The target was a cold shock protein of the CspA family from Oxalobacteraceae, a family of small β-barrel proteins known for binding single-stranded nucleic acids.

Target sequence: MNEGRIKNFDILKGFGFITRPKGKELFFHWTDVKSHHQGAAVLVGALVNFEISEEKPNRAKNVILVT

The binder was a helical miniprotein of 86 residues, with this starting sequence: SEDEEIERRLRRLSAARLRFIVAMLIAYAENRAARARARRSDNLGNRLLASKRGMRRLLRLVLRVAERRGDEELIREVRRALRRVQ

Folding the sequences together gives this model.
């Protein structure tokens, strides 16, 4: 039950960051975004749910637009 | 030129990555607030999101890459996006 907002996304490099009410910003790669929510999920300010990677605790995965 | 540099970067990307870029540009074209927030970044990619003119410029470069590859599905997707980003 992780929730945050897209802080930014670099369209050419394919990665960005998610801010949370508490905790450090989380990195995500475009491949971490679920296909159903493609470009809309990475709009700056979009509200998203995600999982925190076990392998890389500063990285989000399975990023899903909340609508 | 800057366009040649951007195209060289796009030519390294998979078809899936290019389709993600196209979908993202459509979404940004429909969201003025997101475009304004993207301007706060100083990188080349985000300058292309600053206006619909920049987004169309990027779409045309993606189209050139799709045409070079003969990727008919991507060509159709980019042309559809160009009609929506006006």
């Amino acid at each position: 039950m992780n929730e945050g907002r897209i802080k930014n996304f670099d369209i050419l490099k394919g990665f960005g960051f998610i801010t949370r009410p508490k905790g450090k910003e989380l990195f995500f790669h475009w491949t971490d975004v679920k296909s159903h929510h493609q470009g809309a999920a990475v709009l700056v300010g979009a509200l998203v749910n995600f999982e925190i990677s076990e392998e890389k605790p500063n990285r989000a995965k399975n990023v899903i637009l909340v609508t | 030129s800057e366009d040649e540099e951007i195209e060289r970067r796009l030519r390294r990307l998979s078809a899936a990555r290019l389709r993600f870029i196209v979908a993202m540009l459509i979404a940004y074209a429909e969201n003025r607030a997101a475009r304004a927030r993207a301007r706060r970044s100083d990188n080349l990619g985000n300058r292309l999101l600053a206006s619909k003119r920049g987004m169309r410029r990027l779409l045309r470069l993606v189209l050139r890459v799709a045409e070079r590859r003969g990727d008919e599905e991507l060509i159709r997707e980019v042309r559809r996006a160009l009609r929506r980003v006006q």

The site on the target comprised a strand and turn running from F9 to G14, including the nonpolar I11 and L12, and a stretch of short helices and loops from W30 to V44. The binder laid its second helix across both. All structures and binding outcomes here were computed, with no affinity measurements behind them.

## Mutant 1: L58→F

L58→F, in the binder's fifth helix, was predicted to boost binding. The leucine had only grazed target I11, whereas the larger phenylalanine rested against it, probably burying more of that greasy side chain. Elsewhere, binder L10 reached target L12 and binder N46 hydrogen-bonded to the backbone of target F9, while binder Y28 lost its bond to target V44. The mutation was kept.

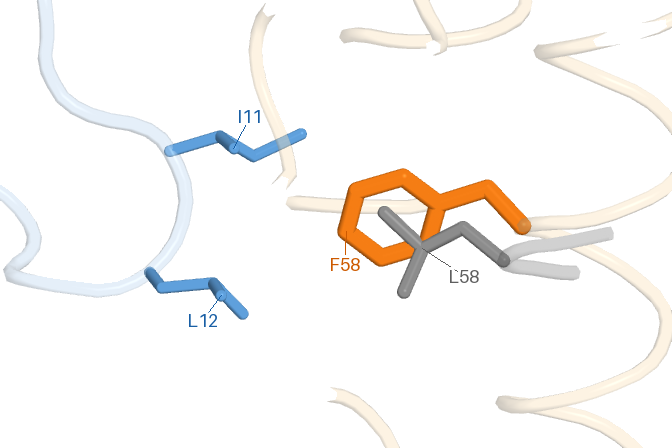
L58→F beside target I11 and L12, with the old side chain in gray, the new one in orange and target residues in blue. Only one of the repeated predictions is pictured each time, with dashes for its possible hydrogen bonds; the description keeps to bonds found in a majority of the models.

## Mutant 2: M24→V

A further predicted boost came from M24→V in the second helix. Methionine had touched target F9, I11 and V42; the shorter valine gave up F9 but held the others. Binder Y28 now hydrogen-bonded to the backbone of target V42 and V44, although the new contacts of binder L10 and N46 lapsed. A compact side chain may have let the helix seat more comfortably. Valine was carried forward.

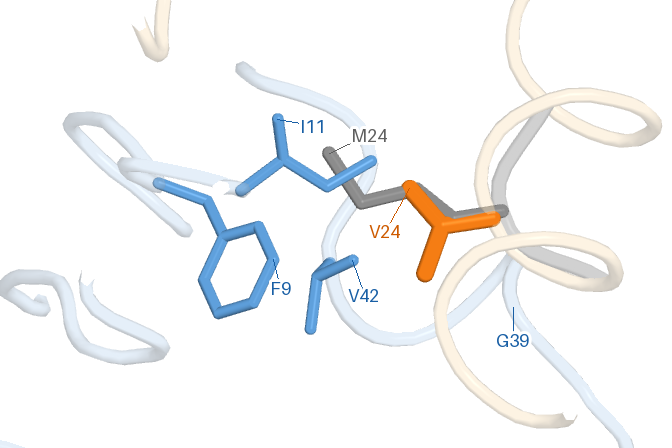
M24→V with target F9, I11, G39 and V42.

## Mutant 3: N31→E

N31→E, in the loop after the second helix, left predicted binding about the same. Both side chains leaned on target L43, which offered no partner for the added charge. Binder Y28 lost its backbone hydrogen bonds while small contacts formed elsewhere. Asparagine stayed.

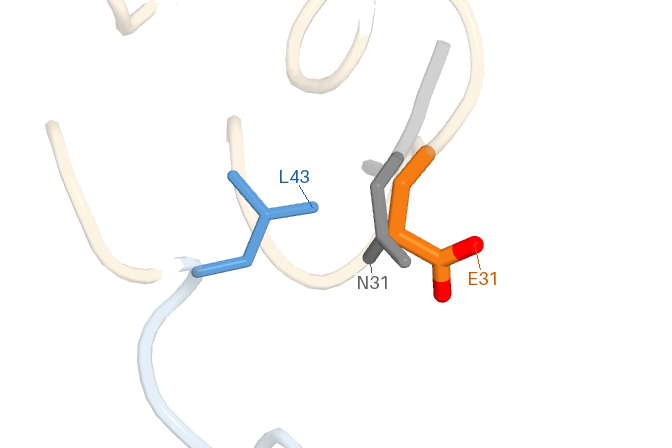
N31→E next to target L43.

## Mutant 4: Y28→F

Y28→F, late in the second helix, was predicted to diminish binding. Tyrosine had lain against target V42 and L43 and hydrogen-bonded to the backbone of V42 and V44. Phenylalanine, lacking the hydroxyl, retained only L43. The missing polar group was a plausible cause, although the previous mutant had shed the same bonds without penalty. Tyrosine was retained.

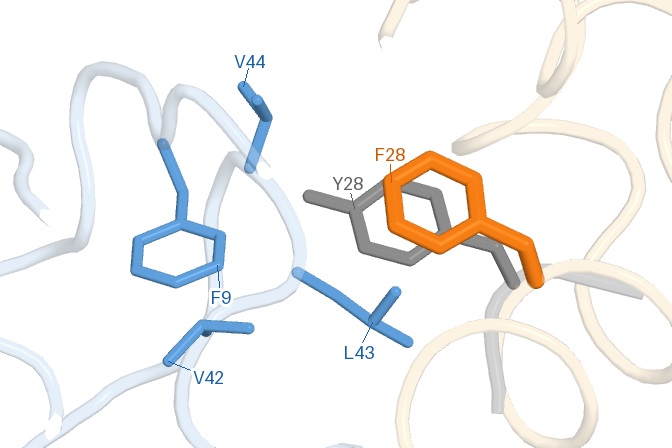
Y28→F among target F9, V42, L43 and V44.

## Mutant 5: L13→K, R17→Q and M55→V

Together, L13→K, R17→Q and M55→V were predicted to boost binding. In the loop before the second helix, the binder's new K13 lay against target L12 and hydrogen-bonded to its backbone, where leucine had made no lasting contact. Binder Q17, in the second helix, stayed on target W30 but lost arginine's bonds to the backbone of target L12 and K13. Position 55, in the fifth helix, remained off the interface.

Binder L10 and N46 regained their contacts, and binder Y28 lost its hydrogen bonds. Lysine may have taken over arginine's role at the target's turn, but no single mutation could be credited. This mutant became the best design so far.

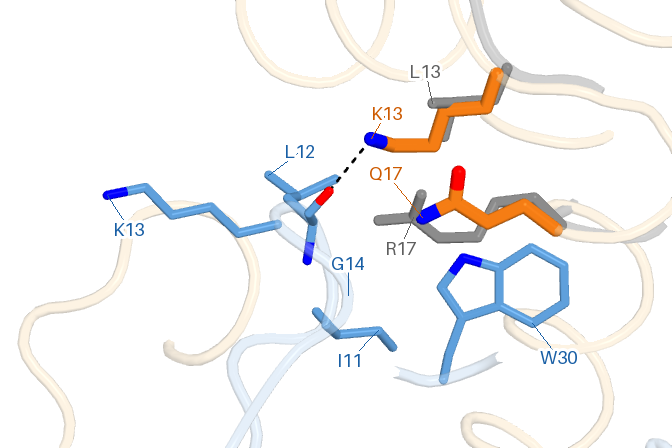
R17→Q and L13→K with target I11, L12, K13, G14 and W30.

## Mutant 6: S14→L

Predicted binding was essentially unchanged by S14→L, in the loop before the second helix. Serine had brushed target W30, and leucine found no steady partner, so the extra nonpolar surface apparently went unused. The mutation was not adopted.

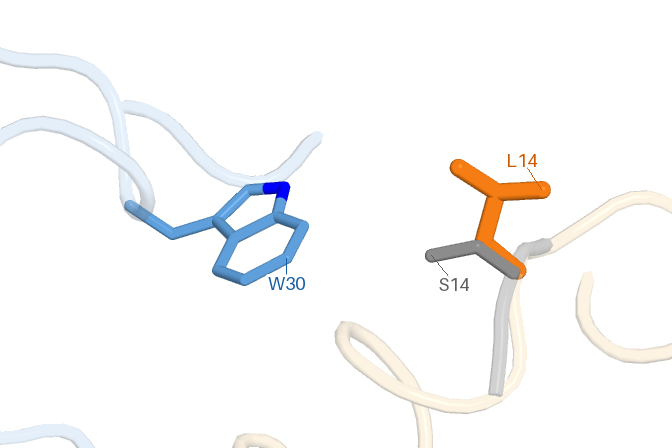
S14→L near target W30.

## Mutant 7: I21→V, Y28→E and N46→Q

The combination of I21→V, Y28→E and N46→Q was predicted to diminish binding and was dropped. In the second helix, binder V21 still met target I11 and E28 still met target L43. In the fourth, binder Q46 kept the hydrogen bond to the backbone of target F9 but lost that to I11. Reduced cover for I11, or a charge in place of a ring beside L43, could have been responsible; neither was tested alone.

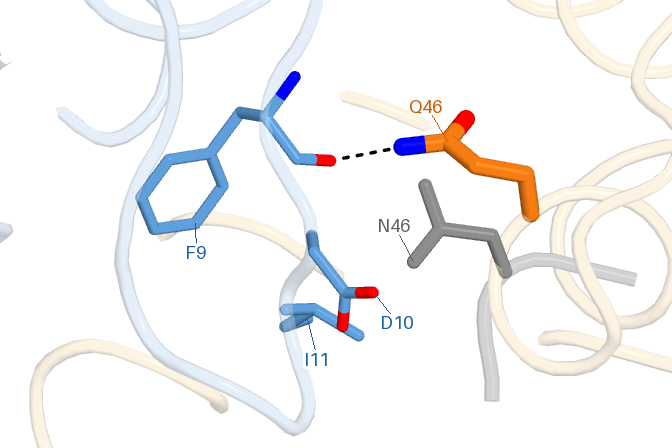
N46→Q beside target F9, D10 and I11.

## Mutant 8: R9→Q, R37→L and N46→S

R9→Q, R37→L and N46→S made little joint difference to predicted binding. Binder position 9, in the first helix, skimmed target L12 before and after. In the third helix, L37 preserved arginine's packing on target V44 but could not replace its backbone hydrogen bond, and S46 in the fourth lost touch with target F9 and I11. Those bonds therefore seemed dispensable. None of the mutations was kept.

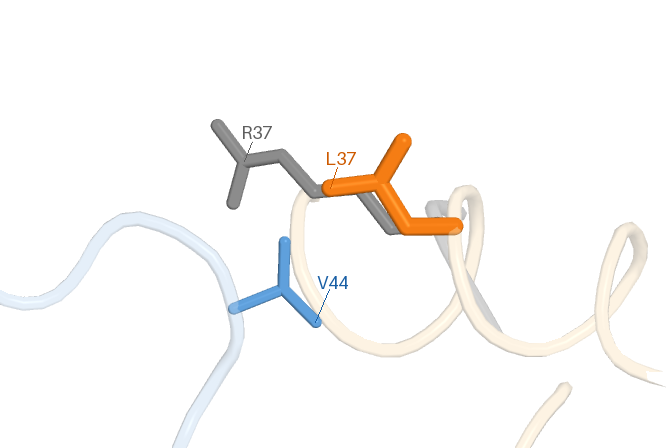
R37→L against target V44.

## Mutant 9: A23→N

With A23→N in the second helix, predicted binding held steady. Alanine had hardly reached target H36 and G39, while asparagine hydrogen-bonded to the backbone of H36 and touched H37. The new bond may only have repaid the cost of stripping water from the amide. Alanine remained.

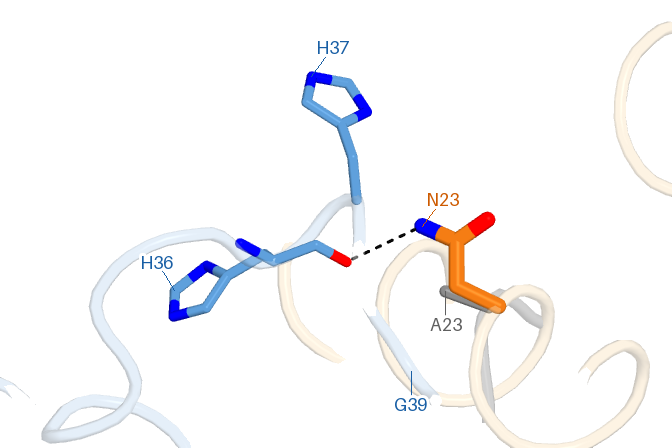
A23→N with target H36, H37 and G39.

## Mutant 10: F20→V, A27→V and L49→D

F20→V, A27→V and L49→D were together predicted to diminish binding sharply. In the second helix, binder F20 had nestled among target F9, W30, V33, H36 and V42, whereas valine reached only W30 and Q38. Binder A27, in the same helix, had fitted against target G39, A40 and L43; valine kept only L43. In the fourth helix, aspartate abandoned leucine's contact with target I11.

An underfilled pocket, crowding near glycine and a charge beside a nonpolar group were all plausible causes that could not be separated. The set was discarded.

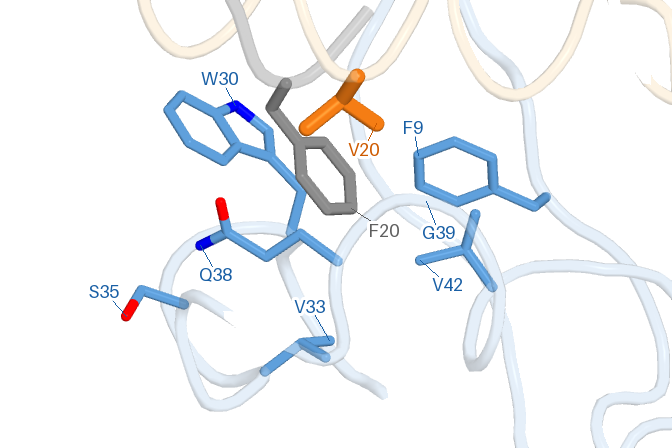
F20→V among target F9, W30, V33, S35, Q38, G39 and V42.

## Mutant 11: G45→A

G45→A, in the fourth helix, neither boosted nor diminished predicted binding appreciably. Glycine had sat just within reach of target I11 and L12. The added methyl group packed against L12, but binder L44 let go of that residue, perhaps cancelling any gain. Glycine stayed.

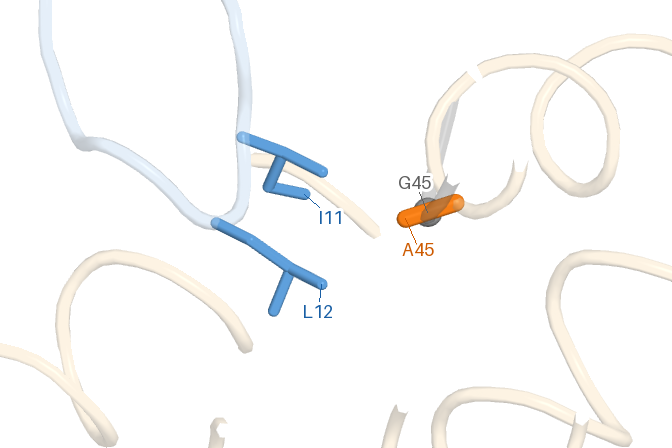
G45→A beside target I11 and L12.

## Mutant 12: Q17→E

No real shift in predicted binding followed Q17→E in the second helix. Glutamate lay against target W30 as glutamine had, and added a hydrogen bond to it. Water competes well for a carboxylate, which might explain the lack of benefit. Glutamine was retained.

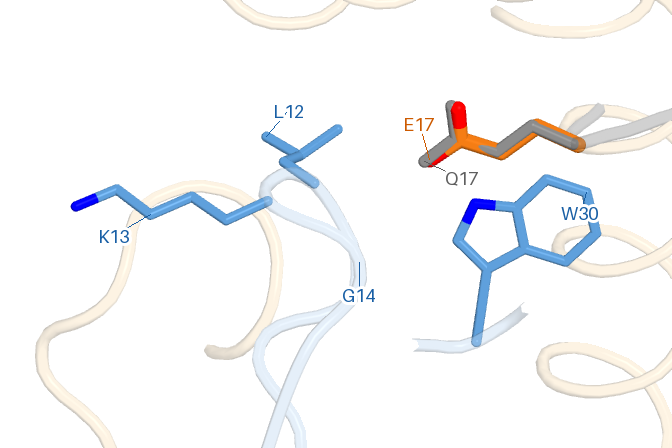
Q17→E with target L12, K13, G14 and W30.

## Mutant 13: N46→G

N46→G, in the fourth helix, was predicted to leave binding much as it was. Removing the side chain erased its hydrogen bonds to the backbone of target F9 and I11. As with the earlier serine, this suggested that the bonds contributed little. The mutation was not carried forward.

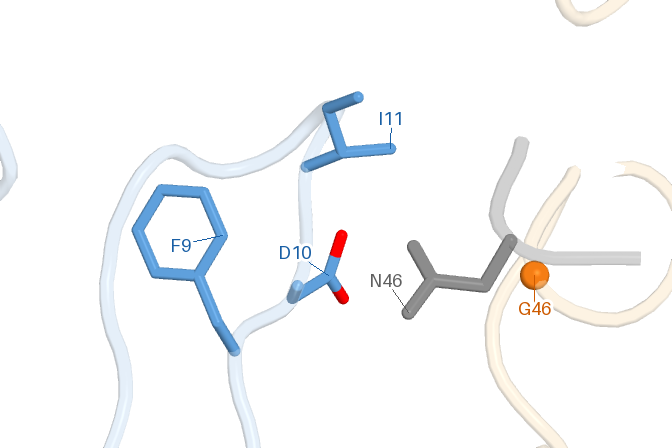
N46→G near target F9, D10 and I11.

## Mutant 14: V24→H

Placing histidine in the middle of the second helix, V24→H, was predicted to diminish binding. It kept valine's contacts with target I11 and V42, added F9 and hydrogen-bonded to the backbone of G39, but binder A27 lost its contact with that glycine. A bulky, polar ring probably suited this tight, nonpolar space poorly despite touching more of it. Valine stayed.

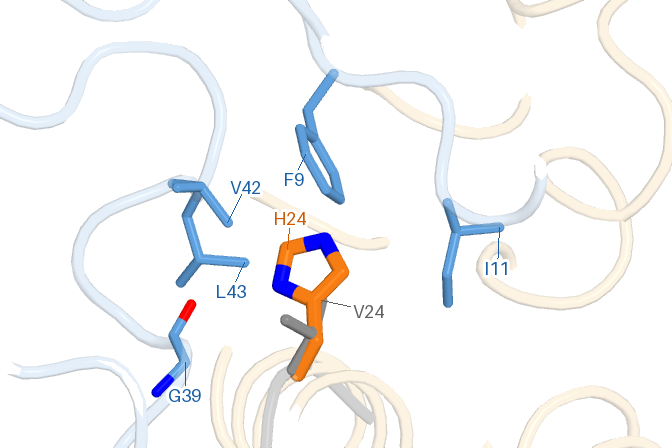
V24→H among target F9, I11, G39, V42 and L43.

## Mutant 15: F20→W

Predicted binding was greatly diminished by F20→W in the second helix. Tryptophan still met target F9, W30 and V42 but lost phenylalanine's contacts with V33 and H36. The larger ring system apparently could not settle into the same pocket. As a lone mutation, it showed how sensitive this position was, and it was rejected.

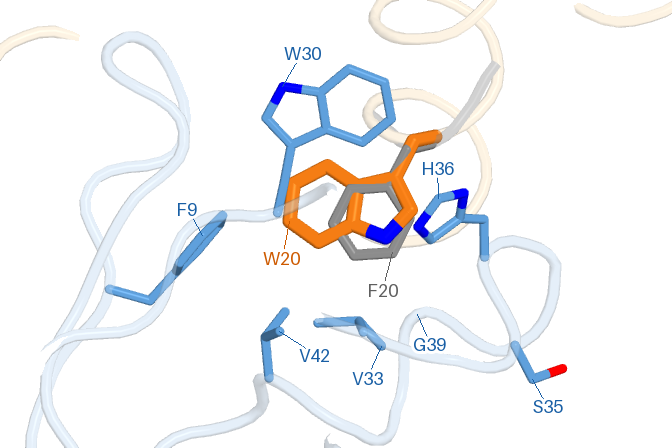
F20→W among target F9, W30, V33, S35, H36, G39 and V42.

## Mutant 16: A34→V

A34→V, in the third helix, was about neutral for predicted binding. Both side chains rested on target L43, and the extra carbons found no new partner. Alanine was kept.

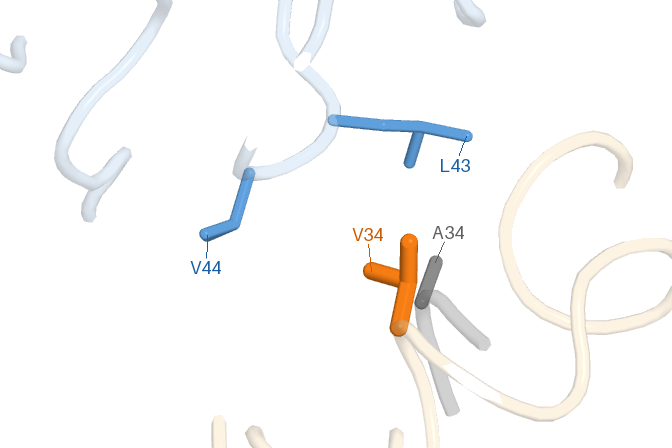
A34→V beside target L43 and V44.

## Mutant 17: R9→A

Trimming the first helix's arginine, R9→A, had little effect on predicted binding. Alanine packed against target L12, which arginine had only skimmed, so neither length nor charge seemed important here. The mutation was not taken up.

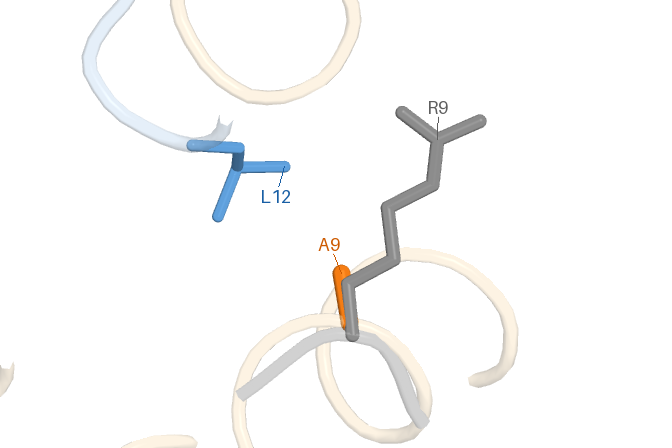
R9→A next to target L12.

## Mutant 18: A16→E

For A16→E, early in the second helix, predicted binding stayed level. Alanine had been in marginal contact with target W30; glutamate packed against W30 and H36 and hydrogen-bonded to the histidine. This polar contact, probably exposed to water, brought no evident advantage, and alanine remained.

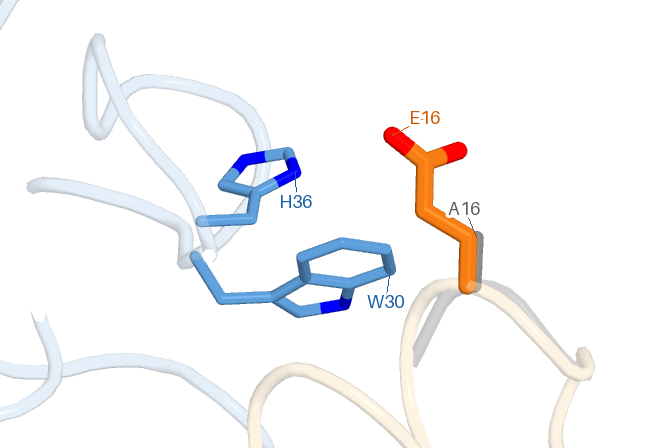
A16→E with target W30 and H36.

## Mutant 19: V24→F, N31→Q and G45→N

V24→F, N31→Q and G45→N were predicted to diminish binding severely and were set aside. In the second helix, binder F24 added target F9 and L43 to valine's contacts. Binder Q31, in the following loop, stayed on L43, and N45 in the fourth helix brushed target D10 instead of I11 and L12. Binder L10, R37 and N43 all lost contacts. Crowding at position 24 would agree with the methionine and histidine results, but the accompanying mutations left that unproven.

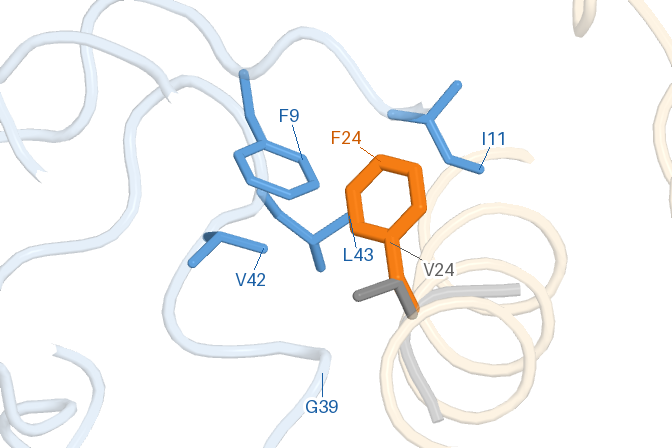
V24→F among target F9, I11, G39, V42 and L43.

## The final design and the target's preferences

The best design overall was mutant 5, carrying L13→K, R17→Q, M24→V, M55→V and L58→F. It was predicted to bind far better than the starting design, and its interface was modelled with confidence.

Final sequence: SEDEEIERRLRRKSAAQLRFIVAVLIAYAENRAARARARRSDNLGNRLLASKRGVRRFLRLVLRVAERRGDEELIREVRRALRRVQ

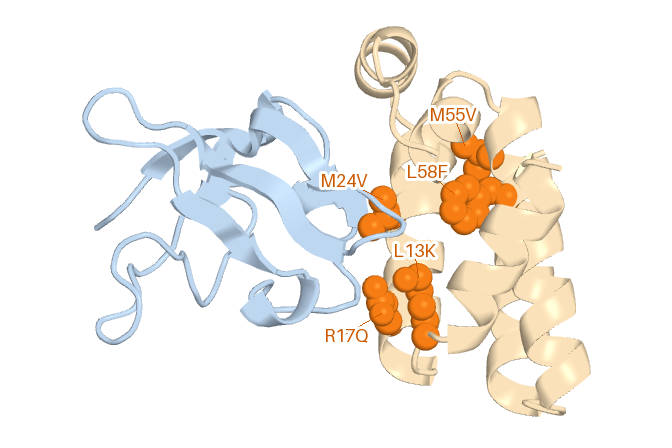
The final complex, with the target in pale blue, the binder in pale orange and side chains that differ from the start as orange spheres.

The predictions favored a closely fitted, largely nonpolar interface. Its core was phenylalanine at binder position 20, in the pocket of target F9, W30, V33, H36 and V42, with a compact valine at 24 against target I11 and V42. Binder I21, L25, L49 and F58 surrounded target I11, with phenylalanine preferred to leucine at 58. Binder A27 and Y28 covered target L43, and tyrosine did better than phenylalanine at 28. Binder K13 and Q17, beside target L12 and W30 respectively, were favored only as part of a group.

Binder positions 9, 14, 16, 23, 31, 34 and 46 tolerated substitution, and extra hydrogen bonds around the core brought no predicted gain. The predictions argued against tryptophan at 20 and bulky side chains at 24. Less certainly, since these mutations came in groups, they also disfavored shrinking position 20, enlarging 27, or placing an acidic residue at 28 or 49.